# Mutating an antibody Fv against a Micromonospora GntR-family regulator

The target is a GntR-family regulatory protein from Micromonospora, possibly a single domain of it.

Target sequence: MPRVSDRQRIAQDIRDKISSGEYAPGDKLPSLREMIAQYGVSAEPVRSALLILQAEGLIEGHQGKGTYVTPRPEHR

Starting Fv, numbered sequentially along each chain: VH: QVQLVQSGAEVKKPGASVKVSCKASGYTFTDSIINWVRQATGQGLEWMGWMAPANGYSGYAQKFQGRVTMTRNTSISTAYMELSSLRSEDTAVYYCARRSIYISPDGNNGMDVWGQGTTVTVSS VL: QSVLTQPPSVSAAPGQKVTISCSGSSSNIGSRYVYWYQQLPGTAPKLLIYSNNKRPSGIPDRFSGSKSGTSATLGITGLQTGDEADYYCGTHKNDPSYLYVFGGGTKLTVL

Predicted structure:
Amino acid sequence: MPRVSDRQRIAQDIRDKISSGEYAPGDKLPSLREMIAQYGVSAEPVRSALLILQAEGLIEGHQGKGTYVTPRPEHR
Amino acid sequence: QVQLVQSGAEVKKPGASVKVSCKASGYTFTDSIINWVRQATGQGLEWMGWMAPANGYSGYAQKFQGRVTMTRNTSISTAYMELSSLRSEDTAVYYCARRSIYISPDGNNGMDVWGQGTTVTVSS
Amino acid sequence: QSVLTQPPSVSAAPGQKVTISCSGSSSNIGSRYVYWYQQLPGTAPKLLIYSNNKRPSGIPDRFSGSKSGTSATLGITGLQTGDEADYYCGTHKNDPSYLYVFGGGTKLTVL
């Protein structure tokens, strides 16, 4: 079976955690250092995974504050 | 001043390919996601895909998968979109647009800077 | 057919208020940020509203955005003839294939 790259695996794991609610809307994601330790990889696969998730609109960077799950849409 | 400048108009025959360039200036090119959006005459906006200058990774709308390639050259802060197997229905204005990956007091996460557009005409 | 449904056109007199709707589903508007774009005749689109209801620098507060459930609304008060344009909503989808979609667009005429 085809091998899944580290960045694809990490991106999918984070998508799954967002979908399940383990990472809730508005939550701050673990730091780059924490994710490197969690996934047992170097920095580049983690940065690439985060960039994919940002492009997909699932997470957003806040300059000087970290990376967050996109907040839940406004409800009535 | 933040700016995206696109290459000039193109006239192509059906079956050919076109490659549109989009040169960024006034900001750190690798801190953005470049989106490509097209618009046929009298029609709405159609999103084609994104490309991340930092690593060259891209994601394409299903409709264009297999026909589009989005690339960049970071040394000249330029993004490219190449569309192959052109048809008359590909006649449109093609836009590049920047989406910042950071939110700040004077920034946002929308497509906040757009190129001027590149008209591609596919004559049948 | 567009995934996001907008009225094809709306009109109102100068000084009046207009709203433009954008209807989607739980897999897009219901769970993702909504963006609005203004396209003046013969020009590239311009970001008008981001993250549902926020205005970029330089956009006057007579432009507003909101959403409820699976629908979003652009509000424009104090209409000016210069507001005559096409307006598009946009959002991401939750389905793993895509990524971003625009509404079909709404032509605003100021009479």

Every structure and binding outcome described here comes from a computational prediction, and none has been measured.

## 1. Light-chain H92S

Light-chain H92S, in CDR-L3, is predicted to bind far worse than the starting design. The histidine rests against target E56, at the end of a helix. With serine the Fv cannot be placed reliably, so its new contacts are unknown. Plausibly serine is too short to replace the ring's surface. The starting design remains the incumbent, the best design so far.

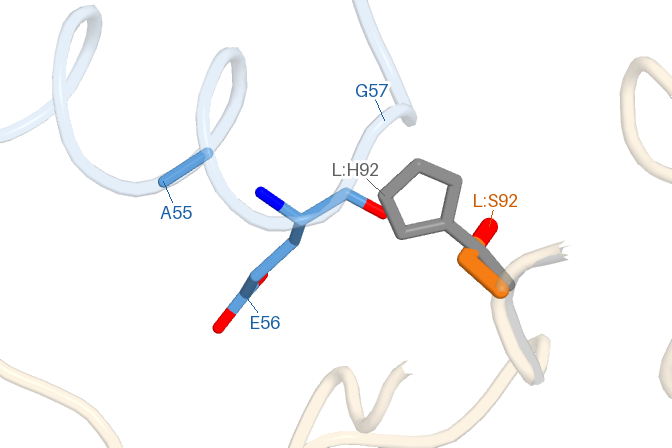
Light-chain H92S is overlaid on the earlier design's pose, with the old side chain gray, the new one orange and target A55, E56 and G57 blue. Here and below, any dashes link polar atoms that lie close in one sampled model; the text follows the consensus of the predictions, so the two can differ.

## 2. Heavy-chain Y57F

Heavy-chain Y57F, in CDR-H2, leaves predicted affinity about the same. Tyrosine lies against target R7 and I52, and phenylalanine keeps both while also touching S48. Heavy-chain Y102 loses contact with target G61. The ring appears to do the work here, with little need for the hydroxyl. The incumbent keeps tyrosine.

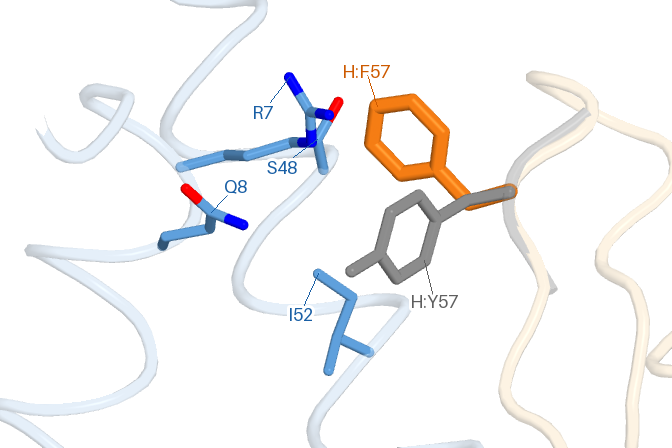
Heavy-chain Y57F is shown with target R7, Q8, S48 and I52.

## 3. Heavy-chain I33T

The CDR-H1 mutation heavy-chain I33T is expected to hurt binding badly. Isoleucine meets target L51 and A55, a nonpolar patch on the helix, whereas the threonine variant yields no dependable arrangement of the complex. Threonine is similarly branched but smaller and polar, and probably covers that patch poorly. Isoleucine stays.

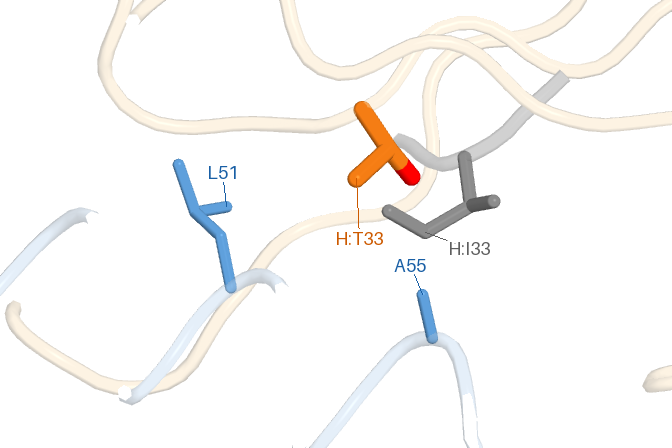
Heavy-chain I33T appears with target L51 and A55.

## 4. Light-chain R32A

With light-chain R32A, in CDR-L1, predicted affinity decreases. Arginine hydrogen-bonds to the backbone of target E56 and G57, where the helix turns into a loop. Alanine's side chain cannot donate such bonds, which may account for the loss, although the variant's placement is too uncertain to tell. The mutation is dropped.

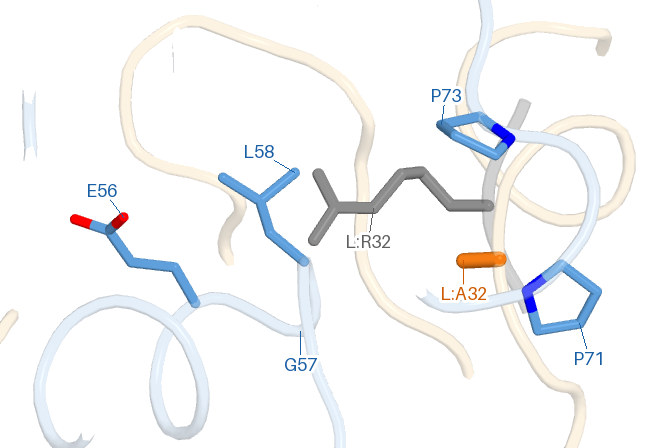
Light-chain R32A is drawn with target E56, G57, L58, P71 and P73.

## 5. Heavy-chain R99K

Heavy-chain R99K, in CDR-H3, is predicted to bind better and becomes the incumbent. Arginine hydrogen-bonds to the backbone of target Q54 and A55, while lysine keeps only the bond to Q54. Heavy-chain I33 and A52 also lose touch with target L51. These losses do not explain a gain. Lysine's compact charged tip may simply fit better beside the carbonyls at the helix end.

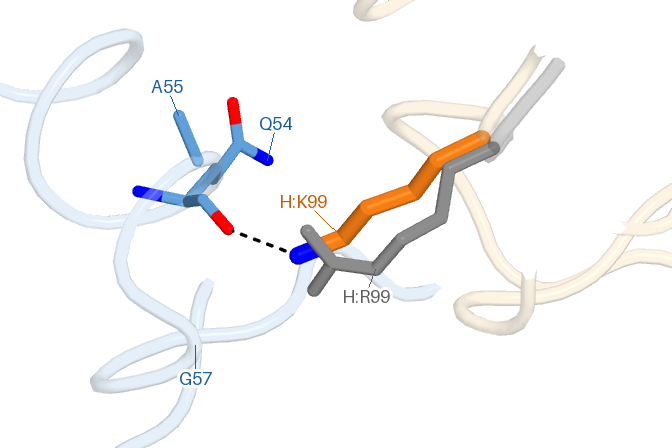
Heavy-chain R99K is shown beside target Q54, A55 and G57.

## 6. Heavy-chain N55I

Heavy-chain N55I, in CDR-H2, brings a large increase in predicted affinity. Asparagine hydrogen-bonds to target S48. Isoleucine gives up that bond and settles against S48, L51 and I52 along one face of the target helix.

A hydrogen bond that competes with water often earns little, whereas burying leucine and isoleucine under a nonpolar side chain can earn a good deal. That trade is the likely source of the gain. The mutation joins heavy-chain R99K in the incumbent.

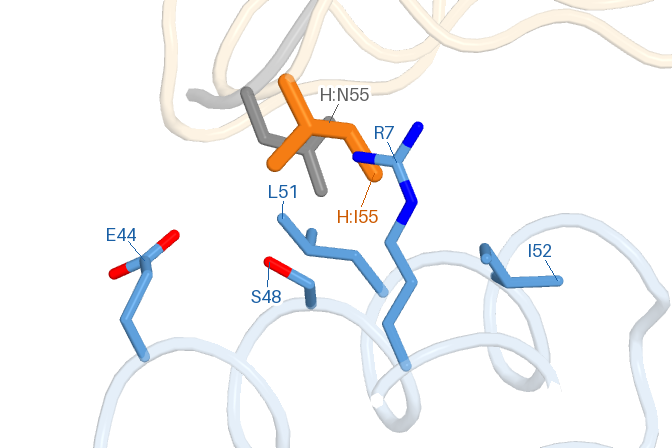
Heavy-chain N55I appears with target R7, E44, S48, L51 and I52.

## 7. Light-chain R32K

Light-chain R32K is predicted to bind far worse than the incumbent. In place of arginine's bonds to the backbone of target E56 and G57, lysine only grazes G57 and L58. Hydrogen bonds from heavy-chain N109 to target E60 and from light-chain H92 to the target E56 backbone also vanish, as does the contact of heavy-chain Y102 with target G61. Keeping the charge is evidently insufficient, and the wider disturbance may be what costs most. Arginine is retained.

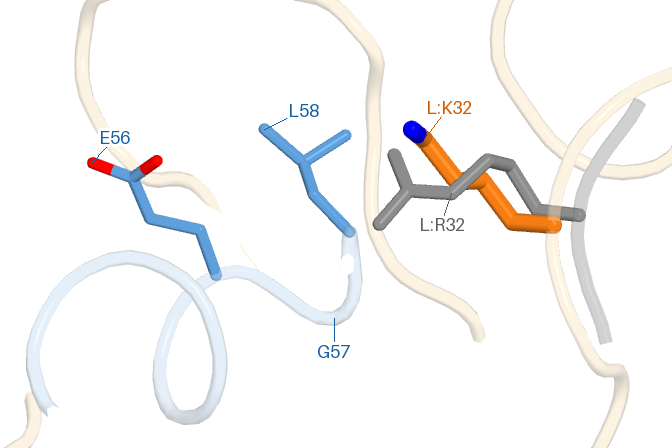
Light-chain R32K is shown with target E56, G57 and L58.

## 8. Heavy-chain N109E

Heavy-chain N109E, in CDR-H3, is expected to hurt binding and is not kept. Asparagine hydrogen-bonds to target E60, while glutamate finds no lasting partner. Replacing a donor with a negative charge near another carboxylate probably introduces repulsion. Elsewhere, light-chain H92 loses its bond to the target E56 backbone, light-chain Y98 leaves target L58, and heavy-chain Y102 leaves target G61.

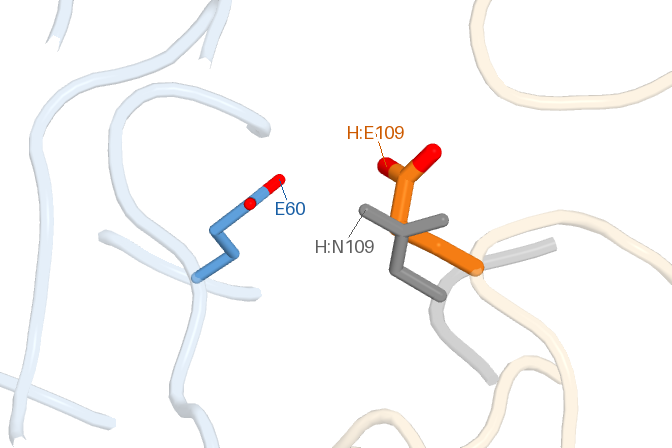
Heavy-chain N109E is drawn with target E60.

## 9. Heavy-chain I103T

Predicted affinity holds about level with heavy-chain I103T, in CDR-H3. Isoleucine lies against target E60 and H62, and its backbone pairs with that of target G61 and Q63. Threonine holds no persistent contact, and neighbouring heavy-chain Y102 comes away from G61 and Q63. The contacts do not explain why so much can go at so little cost. The incumbent stands.

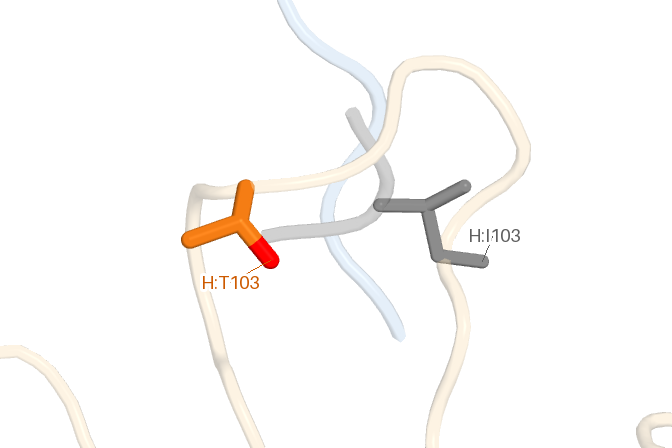
Heavy-chain I103T is shown with the old binder overlaid on the new pose and no target residue near enough to draw.

## 10. Heavy-chain I103Y

Heavy-chain I103Y is expected to make little difference to binding. Tyrosine lacks isoleucine's backbone pairing, instead lying along target G61, H62 and Q63 and hydrogen-bonding to T67. Heavy-chain I33 and A52 regain target L51, and light-chain Y33 bonds to the target R72 backbone, while heavy-chain Y102 loses target G61. The rearranged contacts seem worth about as much as the old ones, and isoleucine stays.

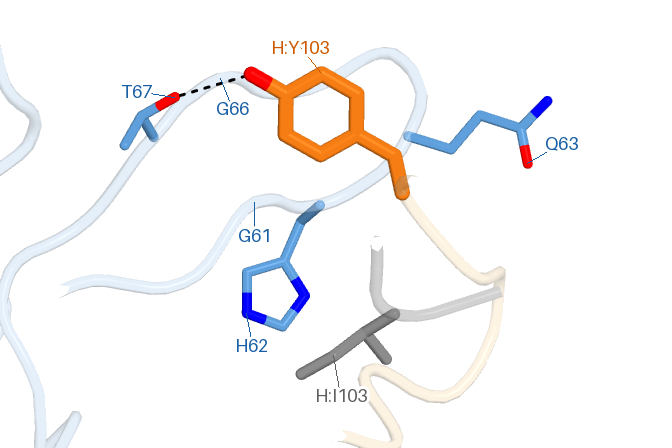
Heavy-chain I103Y appears with target G61, H62, Q63, G66 and T67, with the old binder overlaid on the new pose.

## 11. Heavy-chain A52I

With heavy-chain A52I, in CDR-H2, predicted affinity increases. The incumbent's alanine makes no stable contact, but isoleucine reaches target L51, I52 and A55. Around it, heavy-chain I33 gains target Q54 and heavy-chain W50 bonds to the target A55 backbone. Heavy-chain W50 and Y57 give up target I52 and R7, respectively.

The larger side chain probably fills a gap over the same nonpolar face that heavy-chain I55 covers. This mutation is carried forward with heavy-chain R99K and N55I.

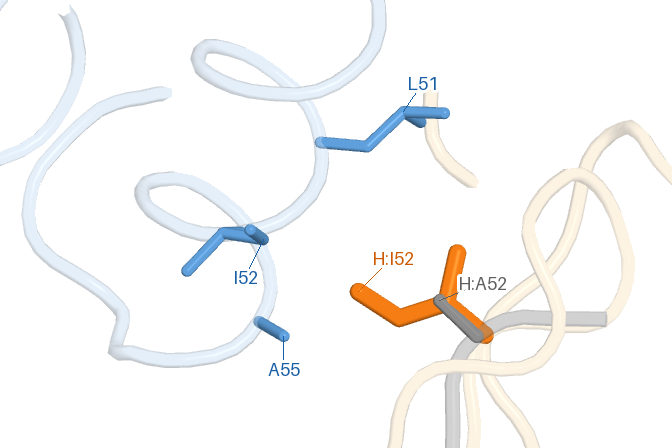
Heavy-chain A52I is shown against target L51, I52 and A55.

## 12. Light-chain Y98W

Light-chain Y98W, in CDR-L3, is predicted to bind about as well as the incumbent. Both rings rest on target E56 and L58, and tryptophan extends to R15. Heavy-chain Y57 also recovers target R7. There seems to be room for a larger ring but no clear reward for it, so tyrosine remains.

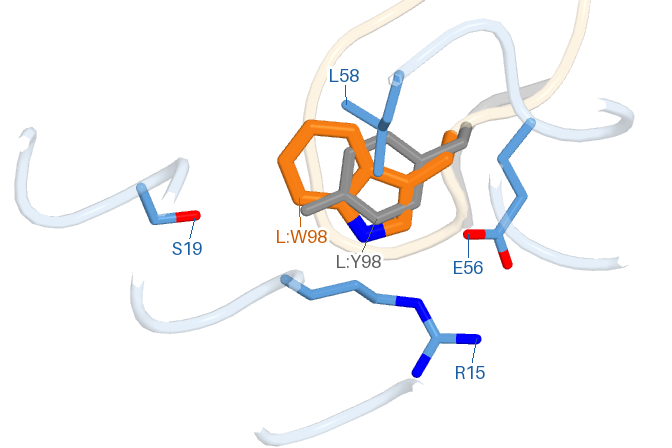
Light-chain Y98W is drawn with target R15, S19, E56 and L58.

## 13. Heavy-chain I33Y

Heavy-chain I33Y sharply decreases predicted affinity. Tyrosine keeps isoleucine's contacts with target Q54 and A55 and adds a hydrogen bond to the L51 backbone, while the backbone of light-chain S31 bonds to target R72. However, heavy-chain K99 loses its bond to the target Q54 backbone, and heavy-chain N109 its bond to target E60. The bulky ring may push CDR-H3 out of position, outweighing the new bonds. The incumbent is unchanged.

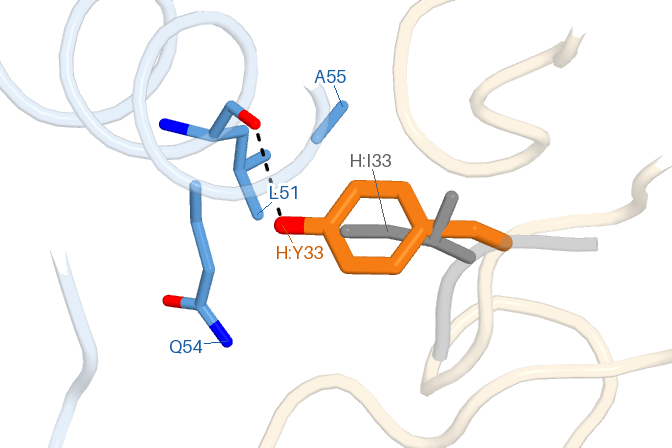
Heavy-chain I33Y appears beside target L51, Q54 and A55.

## 14. Heavy-chain I103W

Heavy-chain I103W is expected neither to help nor to hurt appreciably. In the current incumbent, isoleucine touches target H62 and pairs backbone to backbone with G61 and Q63. Tryptophan keeps all but the Q63 bond, and heavy-chain Y57 regains target R7. Even a very large side chain appears to fit, but it is not adopted.

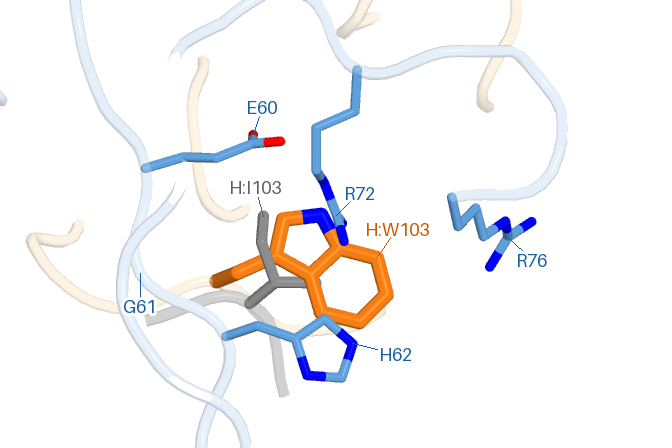
Heavy-chain I103W is shown with target E60, G61, H62, R72 and R76.

## 15. Heavy-chain I33L

Heavy-chain I33L is predicted to bind far worse and is discarded. Leucine still touches target A55 but no longer Q54, and heavy-chain K99 again loses its bond to the Q54 backbone. Leucine matches isoleucine in size and nonpolar character, but branches one carbon further out. Taken with threonine and tyrosine, this suggests that the site needs a particular shape as well as a hydrophobic surface.

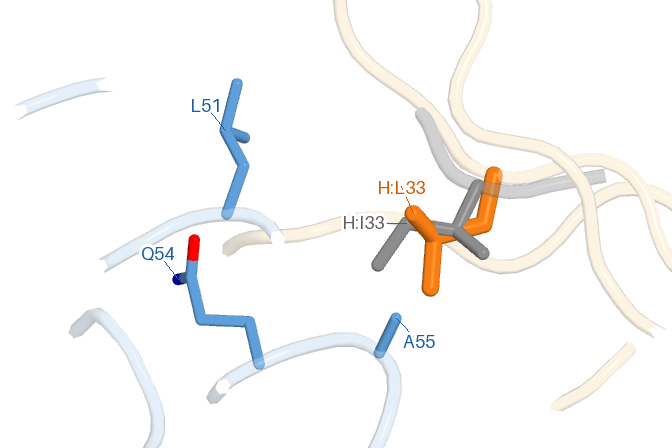
Heavy-chain I33L is drawn beside target L51, Q54 and A55.

## 16. Heavy-chain I103F

With heavy-chain I103F, predicted affinity is essentially unchanged. Phenylalanine preserves the backbone bonds to target G61 and Q63 and the contact with H62, and also touches E60. Backbone pairing requires no particular side-chain chemistry, though threonine and tyrosine suggest that even the pairing is dispensable here. The incumbent keeps isoleucine.

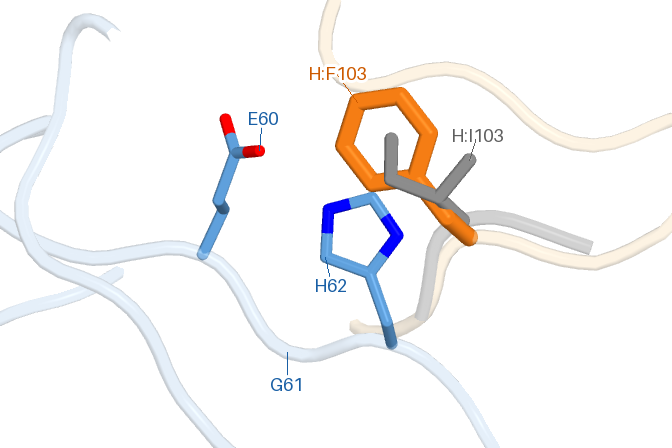
Heavy-chain I103F appears with target E60, G61 and H62.

## 17. Heavy-chain Y57R

Heavy-chain Y57R is expected to hurt binding severely. Tyrosine covers target I52, whereas arginine leaves it and lies against target R7, bringing positive charges together. Light-chain Y33 also loses its hydrogen bond and packing with target E60. Repulsion and lost nonpolar cover probably both contribute, which fits the earlier tolerance of uncharged phenylalanine. Tyrosine stays.

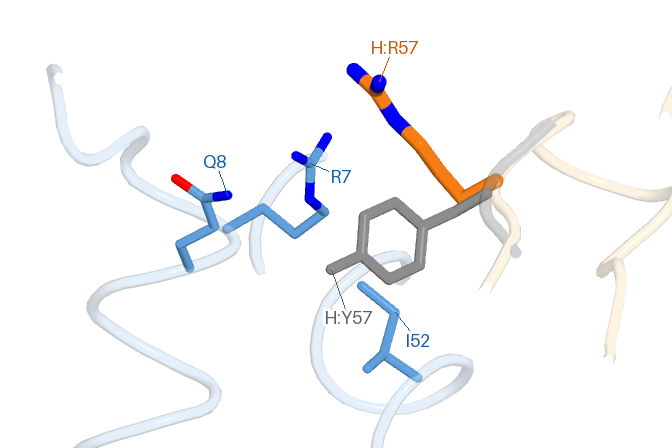
Heavy-chain Y57R is shown with target R7, Q8 and I52.

## 18. Light-chain R32S

Light-chain R32S is predicted to bind about the same, and the incumbent stands. Serine gives up arginine's bonds to the backbone of target E56 and G57 and makes no lasting contact, while heavy-chain Y57 regains target R7.

Those bonds therefore do not look essential, despite the results with alanine and lysine. Both were tried before heavy-chain A52I, so a better-packed interface may depend less on this arginine. Side chain and background both differ, however, and the contacts do not settle the question.

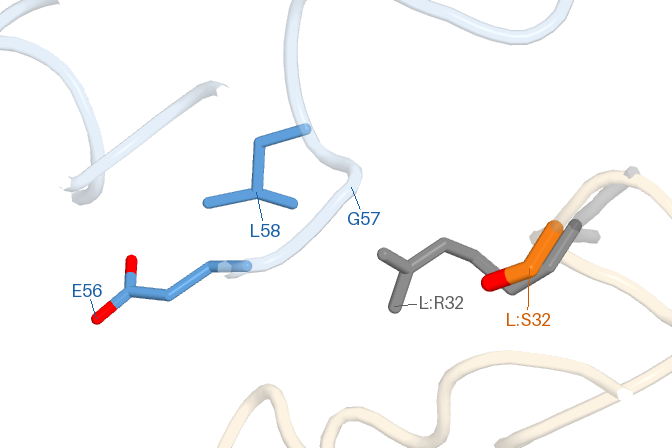
Light-chain R32S is drawn with target E56, G57 and L58.

## The final design and what the target wants

The best design overall is the incumbent from trial 11, carrying heavy-chain A52I, N55I and R99K. It is predicted to bind far better than the start, and its interface is modelled with confidence.

Final sequence: VH: QVQLVQSGAEVKKPGASVKVSCKASGYTFTDSIINWVRQATGQGLEWMGWMIPAIGYSGYAQKFQGRVTMTRNTSISTAYMELSSLRSEDTAVYYCARKSIYISPDGNNGMDVWGQGTTVTVSS VL: QSVLTQPPSVSAAPGQKVTISCSGSSSNIGSRYVYWYQQLPGTAPKLLIYSNNKRPSGIPDRFSGSKSGTSATLGITGLQTGDEADYYCGTHKNDPSYLYVFGGGTKLTVL

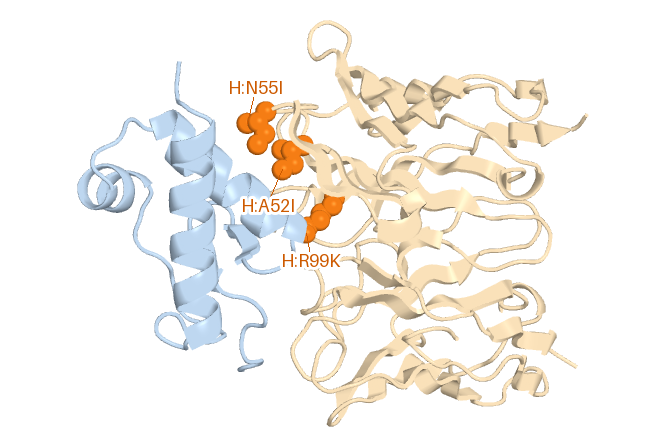
The whole final complex is shown with the target pale blue, the binder pale orange and the side chains that differ from the start as orange spheres.

Above all, the predictions favor close nonpolar cover of the target helix face formed by S48, L51, I52 and A55. Isoleucine suits heavy-chain positions 52 and 55, alongside an uncharged aromatic ring at 57. Heavy-chain position 33 favors isoleucine over every alternative tried, even leucine.

Around the helix end and the following strand, they favor well-placed polar groups: heavy-chain K99 at the target Q54 backbone, light-chain H92 at target E56, and heavy-chain N109 at target E60. Heavy-chain W50 and I101 and light-chain Y33 also contribute packing and hydrogen bonds, but no mutation tests their importance.

There is more freedom at heavy-chain position 103, which accepts threonine or aromatic rings, and at light-chain position 98, which accepts tryptophan. Light-chain position 32 takes arginine or, in the final background, serine, while alanine and lysine fare worse in earlier ones.

The predictions argue against a positive charge beside target R7, a negative charge beside target E60, a small serine in place of light-chain H92, and any assumption that a similar side chain can stand in for heavy-chain I33.